Designing a minibinder against Ligilactobacillus dUTPase

A tyrosine on one of the target's helices lies in the middle of this site, with a tryptophan and aliphatic side chains nearby and charged residues on either side. The target is dUTPase from Ligilactobacillus, and the binder is a miniprotein of 94 residues. All the structures here are predicted, and each effect on binding is computed from them rather than measured.

Target sequence: MDFNRMLGLARQSAFPEMLPAKKITLDEKYSNLVVNVNLSLANLFTKIQAKASKAELLESYCRGMRDFFEMANFKEWAYIMLMTDEDLNQIGQKWKSDSFATVYLIIQQQINKCYFNRQPQALVHAWHMYLKLGLIDLDFDEQEIETQYMKMYDQN

Starting binder: NARILRTLRELLEAFENVDPDDKEELERLLRRAERLLRAVRNDEVMSNITQDIIRAVEKILDMGDDDDAYQEKKEGIFAIVAALKYLIRKARNQ

Predicted starting complex, target first:
């Protein structure tokens, strides 16, 4: 997967136009981006529980990836999201989770820890677990993730 | 490209150990990053990441001295360290 390109697309698409009537502080903007990650995670979990099609799960998963990237890009932490081929290979050696609910709770805990405790290391942990969720637990391959992600930006 | 790898590893160790408020050391590291940029100028990915590292150091140098600024400097250095680790892995795989 080309994480540099994917992060770049999220940055360009999230680039704010001037909002007309109400200014949001940088702190409130960041809070909203963190909320978006949690909402996307909850939406994906809801679809997993509803046994949605693989295509619906993949679409929801890629929206969650965008929200992770927007959070990291806003803090100028994009580089903590980058994975080498060796990093992805190590994820591919991990065993499947027994519980999607446990995976959800741990990822959400780490996102909130990143926000409340100002610990970017918690975002790295949440991101690695999110990648593992997709590649191992949901059985997506890298090519279909990248293809679906790029489709979100194909409206040009 | 053993020389580029040595430079990246030296920068990584230096940023891992720098005091976020040590402006003199951060300025020295900035000059070393600028030399790295010249060495990787023909590699679009490595040069873009190195330019972002340079901008991150410049931003830290421009911050104030209060406790909120100190925490923000630490977060910035963490991101610089992550970028250097990525550059090292990329240079080793080329």
């Amino acid at each position: 997967m080309d994480f540099n390109r994917m992060l770049g697309l999220a940055r360009q698409s999230a680039f704010p136009e001037m909002l007309p009537a109400k200014k949001i502080t940088l702190d409130e903007k960041y809070s909203n981006l963190v909320v978006n990650v949690n909402l996307s995670l909850a939406n994906l979990f809801t679809k997993i529980q509803a046994k949605a099609s693989k295509a619906e799960l993949l679409e929801s998963y890629c929206r969650g990836m965008r929200d992770f990237f927007e959070m990291a890009n806003f803090k100028e932490w994009a580089y903590i999201m980058l994975m080498t081929d060796e990093d992805l290979n190590q994820i591919g050696q991990k065993w499947k989770s027994d519980s999607f609910a446990t995976v959800y709770l741990i990822i959400q805990q780490q996102i909130n820890k990143c926000y409340f405790n100002r610990q970017p290391q918690a975002l790295v942990h949440a991101w690695h677990m999110y990648l593992k969720l997709g590649l191992i637990d949901l059985d997506f391959d890298e090519q279909e993730i990248e293809t679906q992600y790029m489709k979100m930006y194909d409206q040009n | 490209n053993a020389r580029i790898l040595r430079t990246l590893r030296e920068l990584l160790e230096a940023f891992e150990n720098v005091d976020p408020d040590d402006k003199e050391e951060l300025e020295r590291l900035l000059r070393r990053a600028e030399r790295l940029l010249r060495a990787v100028r023909n590699d679009e990915v490595m040069s873009n990441i190195t330019q972002d590292i340079i901008r991150a150091v410049e931003k830290i140098l421009d911050m104030g001295d209060d406790d909120d600024a100190y925490q923000e400097k630490k977060e910035g250095i963490f991101a610089i360290v992550a970028a250097l680790k990525y550059l090292i892995r990329k240079a080793r795989n080329q």

The binder meets the target through its third and fourth helices. Each design below makes one or two swaps in the baseline, the best binder so far.

What happens on swapping Glu72 to Gln, which removes a charge from a helix 4 residue that only grazes the target's Arg118?

Prediction: The design scores level with the baseline, so Glu72 stays. Gln grazes Arg118 too, suggesting that this charge contributes little.

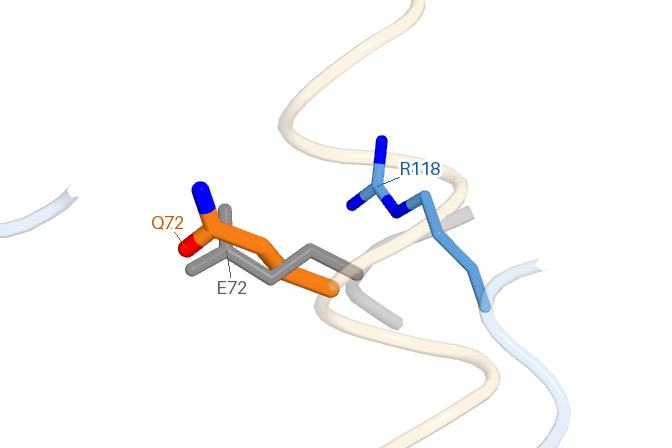
Glu72 to Gln beside the target's Arg118, with the old side chain gray, the new one orange and the target's residues blue. Dashes in these pictures mark polar contacts in a single prediction; some don't hold up in repeat predictions, and the text doesn't count them.

Asp52 on helix 3 hydrogen bonds to the target's Tyr79 and rests against it, while Glu75 on helix 4 forms salt bridges with the target's Lys75 and Arg118 and lies against Trp77. What comes of Asp52 to Glu with Glu75 to Ile?

Prediction: Predicted affinity is far lower, and both swaps are dropped. The binder cannot be placed reliably. Ile cannot form salt bridges, and the longer Glu may misplace the hydrogen bond, but either swap could be responsible.

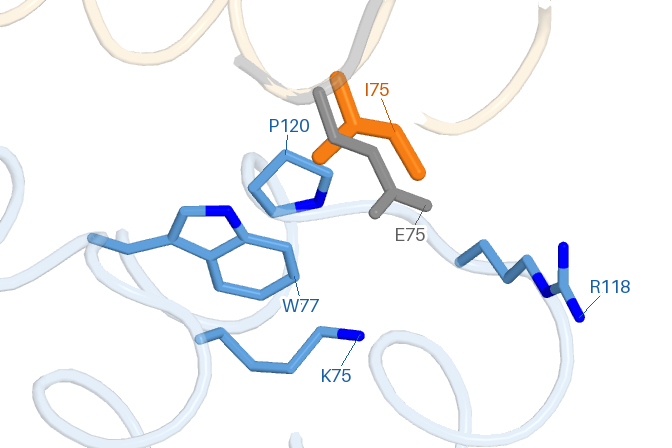
Glu75 to Ile, with the target's Lys75, Trp77, Arg118 and Pro120.

Ile49 on helix 3 touches the target's Tyr79, and Ala82 on helix 4 touches both Tyr79 and Ile80. How does the binder fare with Ile49 to Thr and Ala82 to Glu?

Prediction: The calculation has no clear preference, and the baseline stands. Thr49 skims the target's Asn4, Tyr79 and Leu82, while Glu82 leans on Ile80, perhaps through the nonpolar stem of its side chain.

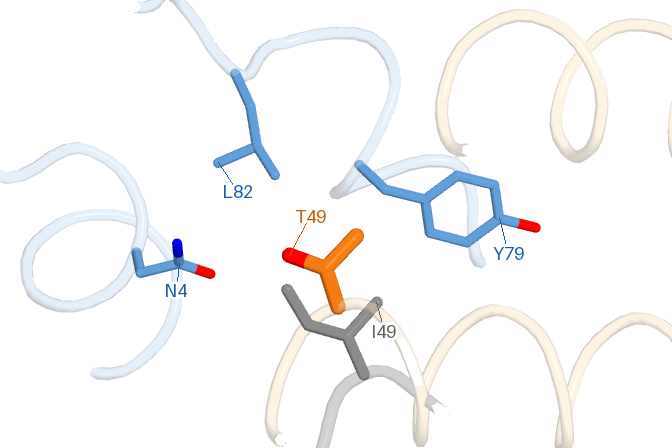
Ile49 to Thr, with the target's Asn4, Tyr79 and Leu82.

Lys59 on helix 3 pairs with the target's Glu76, and Gln71 on helix 4 lies against the target's Arg118 and hydrogen bonds to its backbone. What follows from Lys59 to Gln with Gln71 to Gly?

Prediction: The pair is strongly disfavored by the calculation and is discarded. No dependable binding arrangement emerges. A lost salt bridge, a lost hydrogen bond and a helix loosened by glycine are all plausible causes.

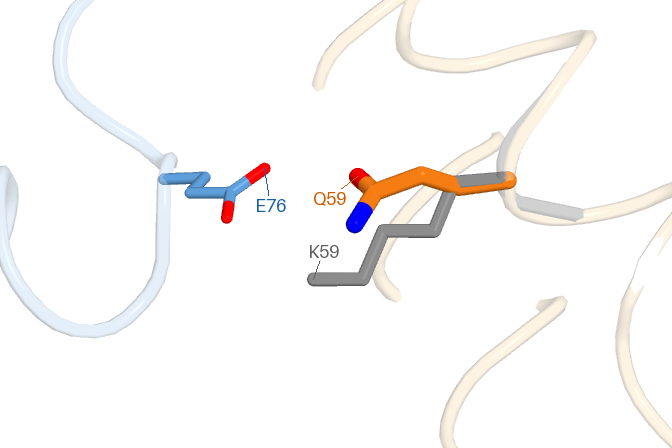
Lys59 to Gln, with the target's Glu76.

Asp68, early in helix 4, makes only glancing contact with the target's Arg118. What does Asp68 to Phe do?

Prediction: Predicted affinity is about the same, and Asp68 remains. The ring hardly engages Arg118. Elsewhere, the binder's Glu72 gains a salt bridge to Arg118, while Gln71 loses its hydrogen bond and Phe78 loses touch with the target's Val124, changes that may cancel out.

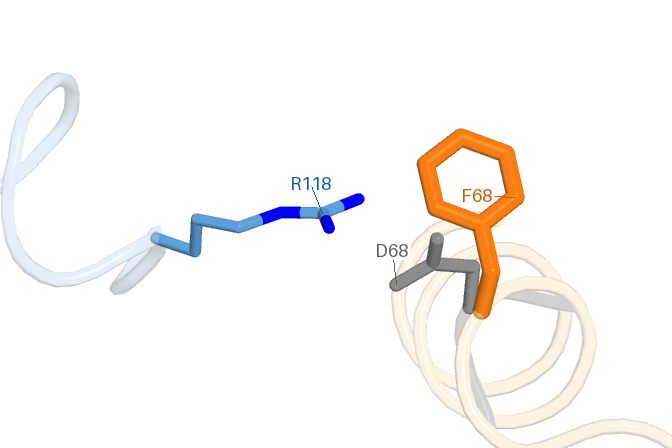
Asp68 to Phe beside the target's Arg118.

Ala79 on helix 4 sits against the target's Trp77. What is the effect of removing its methyl group, with Ala79 to Gly?

Prediction: This is a better predicted binder, and it becomes the baseline. Gly79 only brushes the target's Glu76 and Trp77, but the binder's Glu75 gains a backbone hydrogen bond with Trp77, and Phe78 now meets that tryptophan. The binder's Arg89 also hydrogen bonds to the backbone of the target's Leu82. The smaller residue may let the helix settle closer.

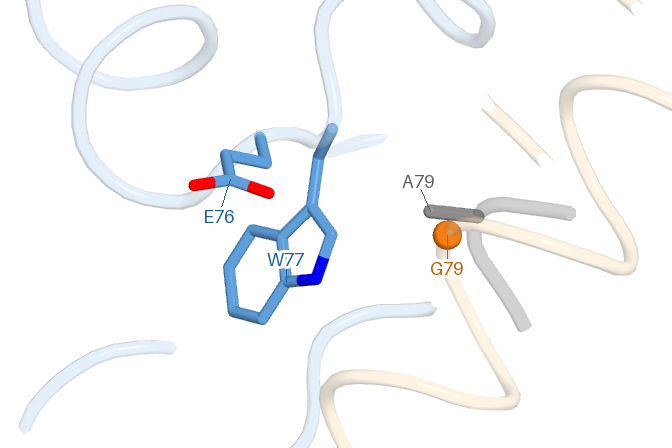
Ala79 to Gly, with the target's Glu76 and Trp77.

Tyr86 on helix 4 rests on the target's loop residues Leu82 and Thr84, and the binder's Asp68 still scarcely reaches Arg118. How do Asp68 to Glu and Tyr86 to Trp perform together?

Prediction: The design scores above the baseline, and both swaps are carried forward. Glu68 forms a salt bridge with Arg118, and Trp86 spreads over the target's Tyr79, Leu82, Met83 and Thr84, although the binder's Arg89 loses its packing against Asp87. Longer reach and a broader ring could each help, but their shares are unknown.

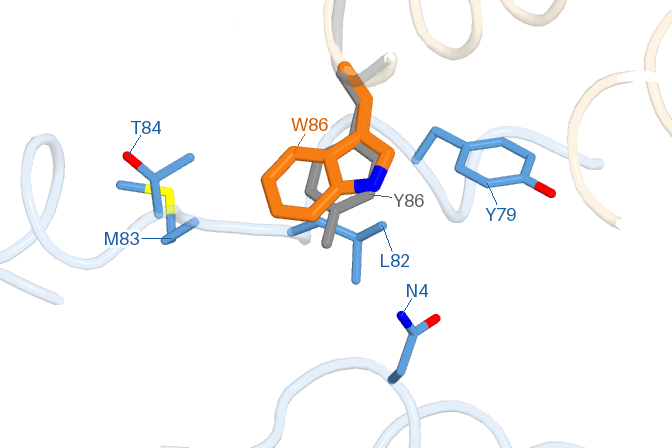
Tyr86 to Trp, with the target's Asn4, Tyr79, Leu82, Met83 and Thr84.

The binder's Lys59 forms a salt bridge with the target's Glu76. What about Lys59 to Arg?

Prediction: The swap is computed to be neutral, so Lys59 stays. Arg makes the same bridge, and either positive side chain seems to serve.

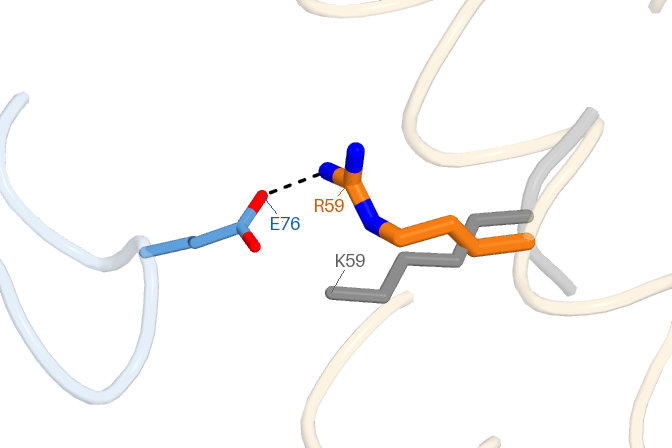
Lys59 to Arg beside the target's Glu76.

The binder's Gly79 lightly touches the target's Glu76 and Trp77, while Trp86 covers the target's Tyr79 and the loop from Leu82 to Thr84. What if both revert, Gly79 to Ala and Trp86 to Tyr, with Glu68 left in place?

Prediction: The result is a poorer predicted binder, so Gly79 and Trp86 are retained. Tyr86 reaches only Leu82 and Thr84, and the binder's Phe78 parts from Trp77. Renewed packing of the binder's Ala82 on Ile80 and Arg89 on Asp87 apparently does not compensate.

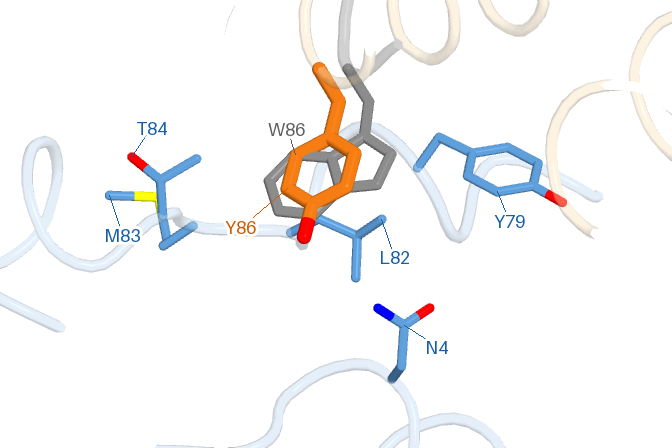
Trp86 to Tyr, with the target's Asn4, Tyr79, Leu82, Met83 and Thr84.

Thr50 on helix 3 has no lasting contact with the target. How does Thr50 to Ala turn out?

Prediction: It is favored by the calculation and joins the baseline. Ala50 has no lasting contact either, so the interface offers no explanation. Alanine suits helices better than threonine does and may steady the binder's fold.

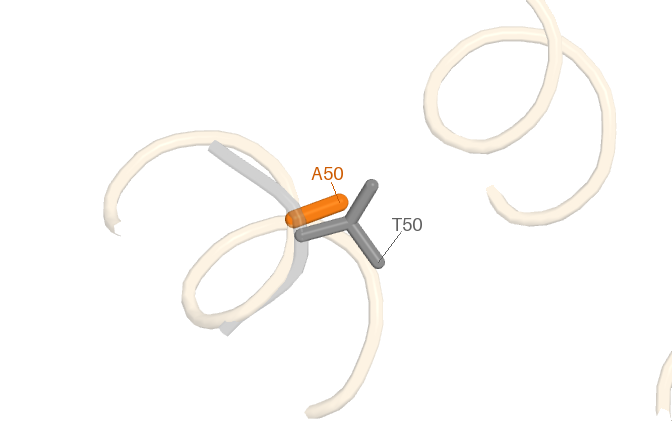
Thr50 to Ala, with no target residue near enough to draw.

In this baseline, the binder's Ala82 lies against the target's Tyr79. What results from adding two methyl groups, with Ala82 to Val?

Prediction: The design scores far below the baseline, and Ala82 stays. The modelled complex is too uncertain to read contacts from. Size alone is an unlikely cause, since Glu was tolerated here in an earlier design alongside Thr49. Valine branches next to the backbone, which may crowd the interface or strain the helix.

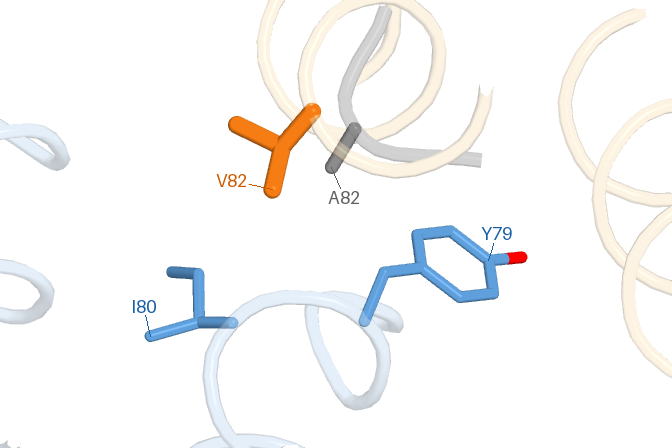
Ala82 to Val, with the target's Tyr79 and Ile80.

Next along helix 4, Ala83 also touches the target's Tyr79. What does Ala83 to Leu bring?

Prediction: Computed affinity is much lower, and the swap is rejected. The binder has no trustworthy position on the target. Leucine probably needs more room than the tyrosine leaves.

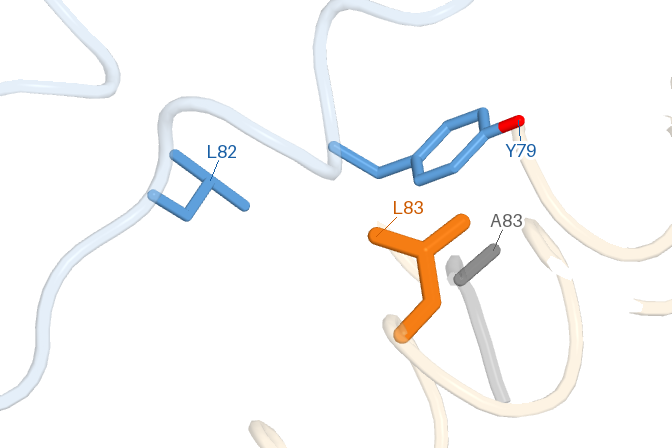
Ala83 to Leu, with the target's Tyr79 and Leu82.

Neither Ala56 on helix 3 nor Gly76 on helix 4 touches the target consistently. What happens with Ala56 to Ile and Gly76 to Leu?

Prediction: Predicted affinity is higher, and both swaps enter the baseline. Both new side chains press against the target's Glu76, which also gains a salt bridge from the binder's Arg55. The binder's Gln71 and Trp86 lose their packing on the target's Arg118 and Tyr79, respectively. The pair probably fills empty space around Glu76, though neither swap can be credited alone.

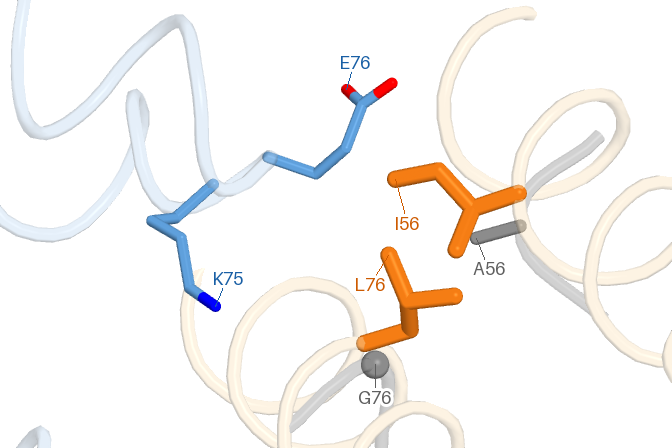
Gly76 to Leu and Ala56 to Ile, with the target's Lys75 and Glu76.

The binder's Leu76 now rests on the target's Glu76. How does its isomer compare, in Leu76 to Ile?

Prediction: The swap is computed to be unfavorable, so Leu76 is kept. Ile76 merely skims the target's Lys75, Glu76 and Trp77. The binder's Phe78 loses Trp77, and its Arg55 comes near the target's like-charged Arg11, although Glu75 gains packing on Arg118. Leucine's branch point, farther from the backbone, seems to fit better.

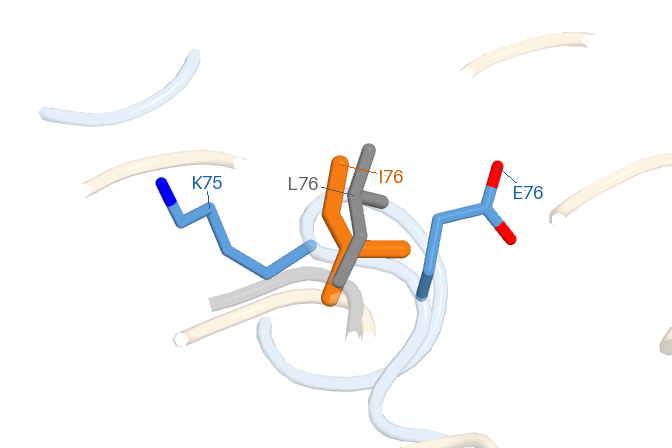
Leu76 to Ile, with the target's Lys75 and Glu76.

The binder's Gln71 is by now only loosely in touch with the target's Arg118. What does a negative charge do here, in Gln71 to Glu?

Prediction: The design scores about even with the baseline and is not adopted. Glu71 lies against Arg118 without forming a salt bridge, perhaps because the binder's Glu68 and Glu75 already pair with it.

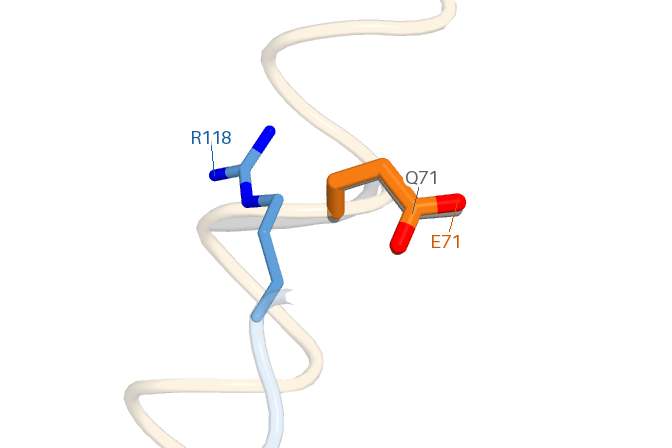
Gln71 to Glu beside the target's Arg118.

The binder's Asp52 still hydrogen bonds to the target's Tyr79, and Arg89 on helix 4 rests on the target's Thr84 and pairs with Asp87. What if both become nonpolar, Asp52 to Ile and Arg89 to Leu?

Prediction: This is a far poorer predicted binder, and neither swap is kept. Its placement on the target is uncertain. The new side chains can supply neither the hydrogen bond nor the salt bridge, and either loss might account for the fall.

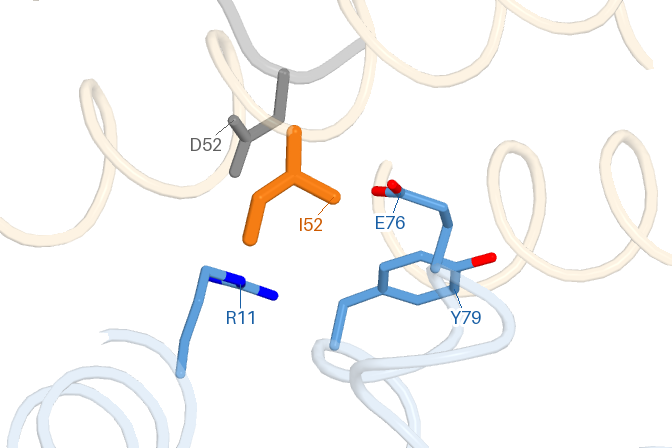
Asp52 to Ile, with the target's Arg11, Glu76 and Tyr79.

The best design overall carries Thr50 to Ala, Ala56 to Ile, Asp68 to Glu, Gly76 to Leu, Ala79 to Gly and Tyr86 to Trp. It scores far above the starting binder, and its interface is predicted with confidence.

Final binder: NARILRTLRELLEAFENVDPDDKEELERLLRRAERLLRAVRNDEVMSNIAQDIIRIVEKILDMGDDDEAYQEKKELIFGIVAALKWLIRKARNQ

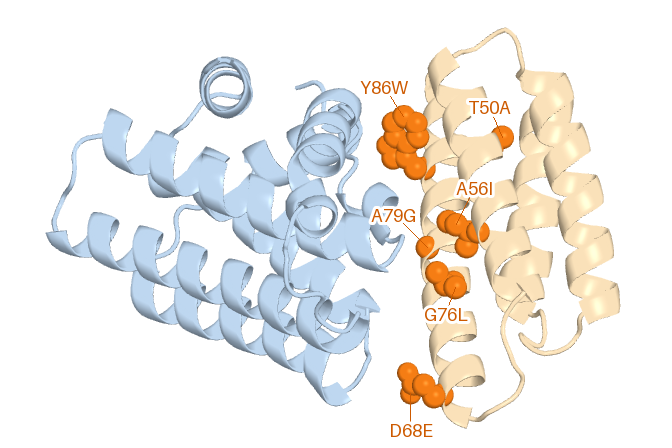
The whole final complex, with the target pale blue, the binder pale orange and the side chains that differ from the start as orange spheres.

The predictions favor a binder with small residues where helix 4 crosses the target's Trp77 and Tyr79: Gly at position 79 and Ala at 82 and 83. The binder's Ile49 and Asp52 also meet Tyr79, the aspartate with a hydrogen bond. Larger nonpolar side chains are favored around this center, with Phe78 on the target's Trp77, Ile80, Pro120, Gln121 and Val124, Trp86 on its Leu82, and Ile56 and Leu76 on its Glu76. Away from the interface, Ala is preferred to Thr at binder position 50.

Complementary charges complete the modelled interface. The binder's Arg55 and Lys59 (or Arg59) pair with the target's Glu76, Glu68 and Glu75 with its Arg118, Glu75 also with its Lys75, and Arg89 with its Asp87. On the binder, the predictions argue against Val at 82, Leu at 83 and Ile in place of Leu at 76. They also caution against disturbing the polar contacts at 52, 59, 75 and 89, although that evidence comes only from paired swaps.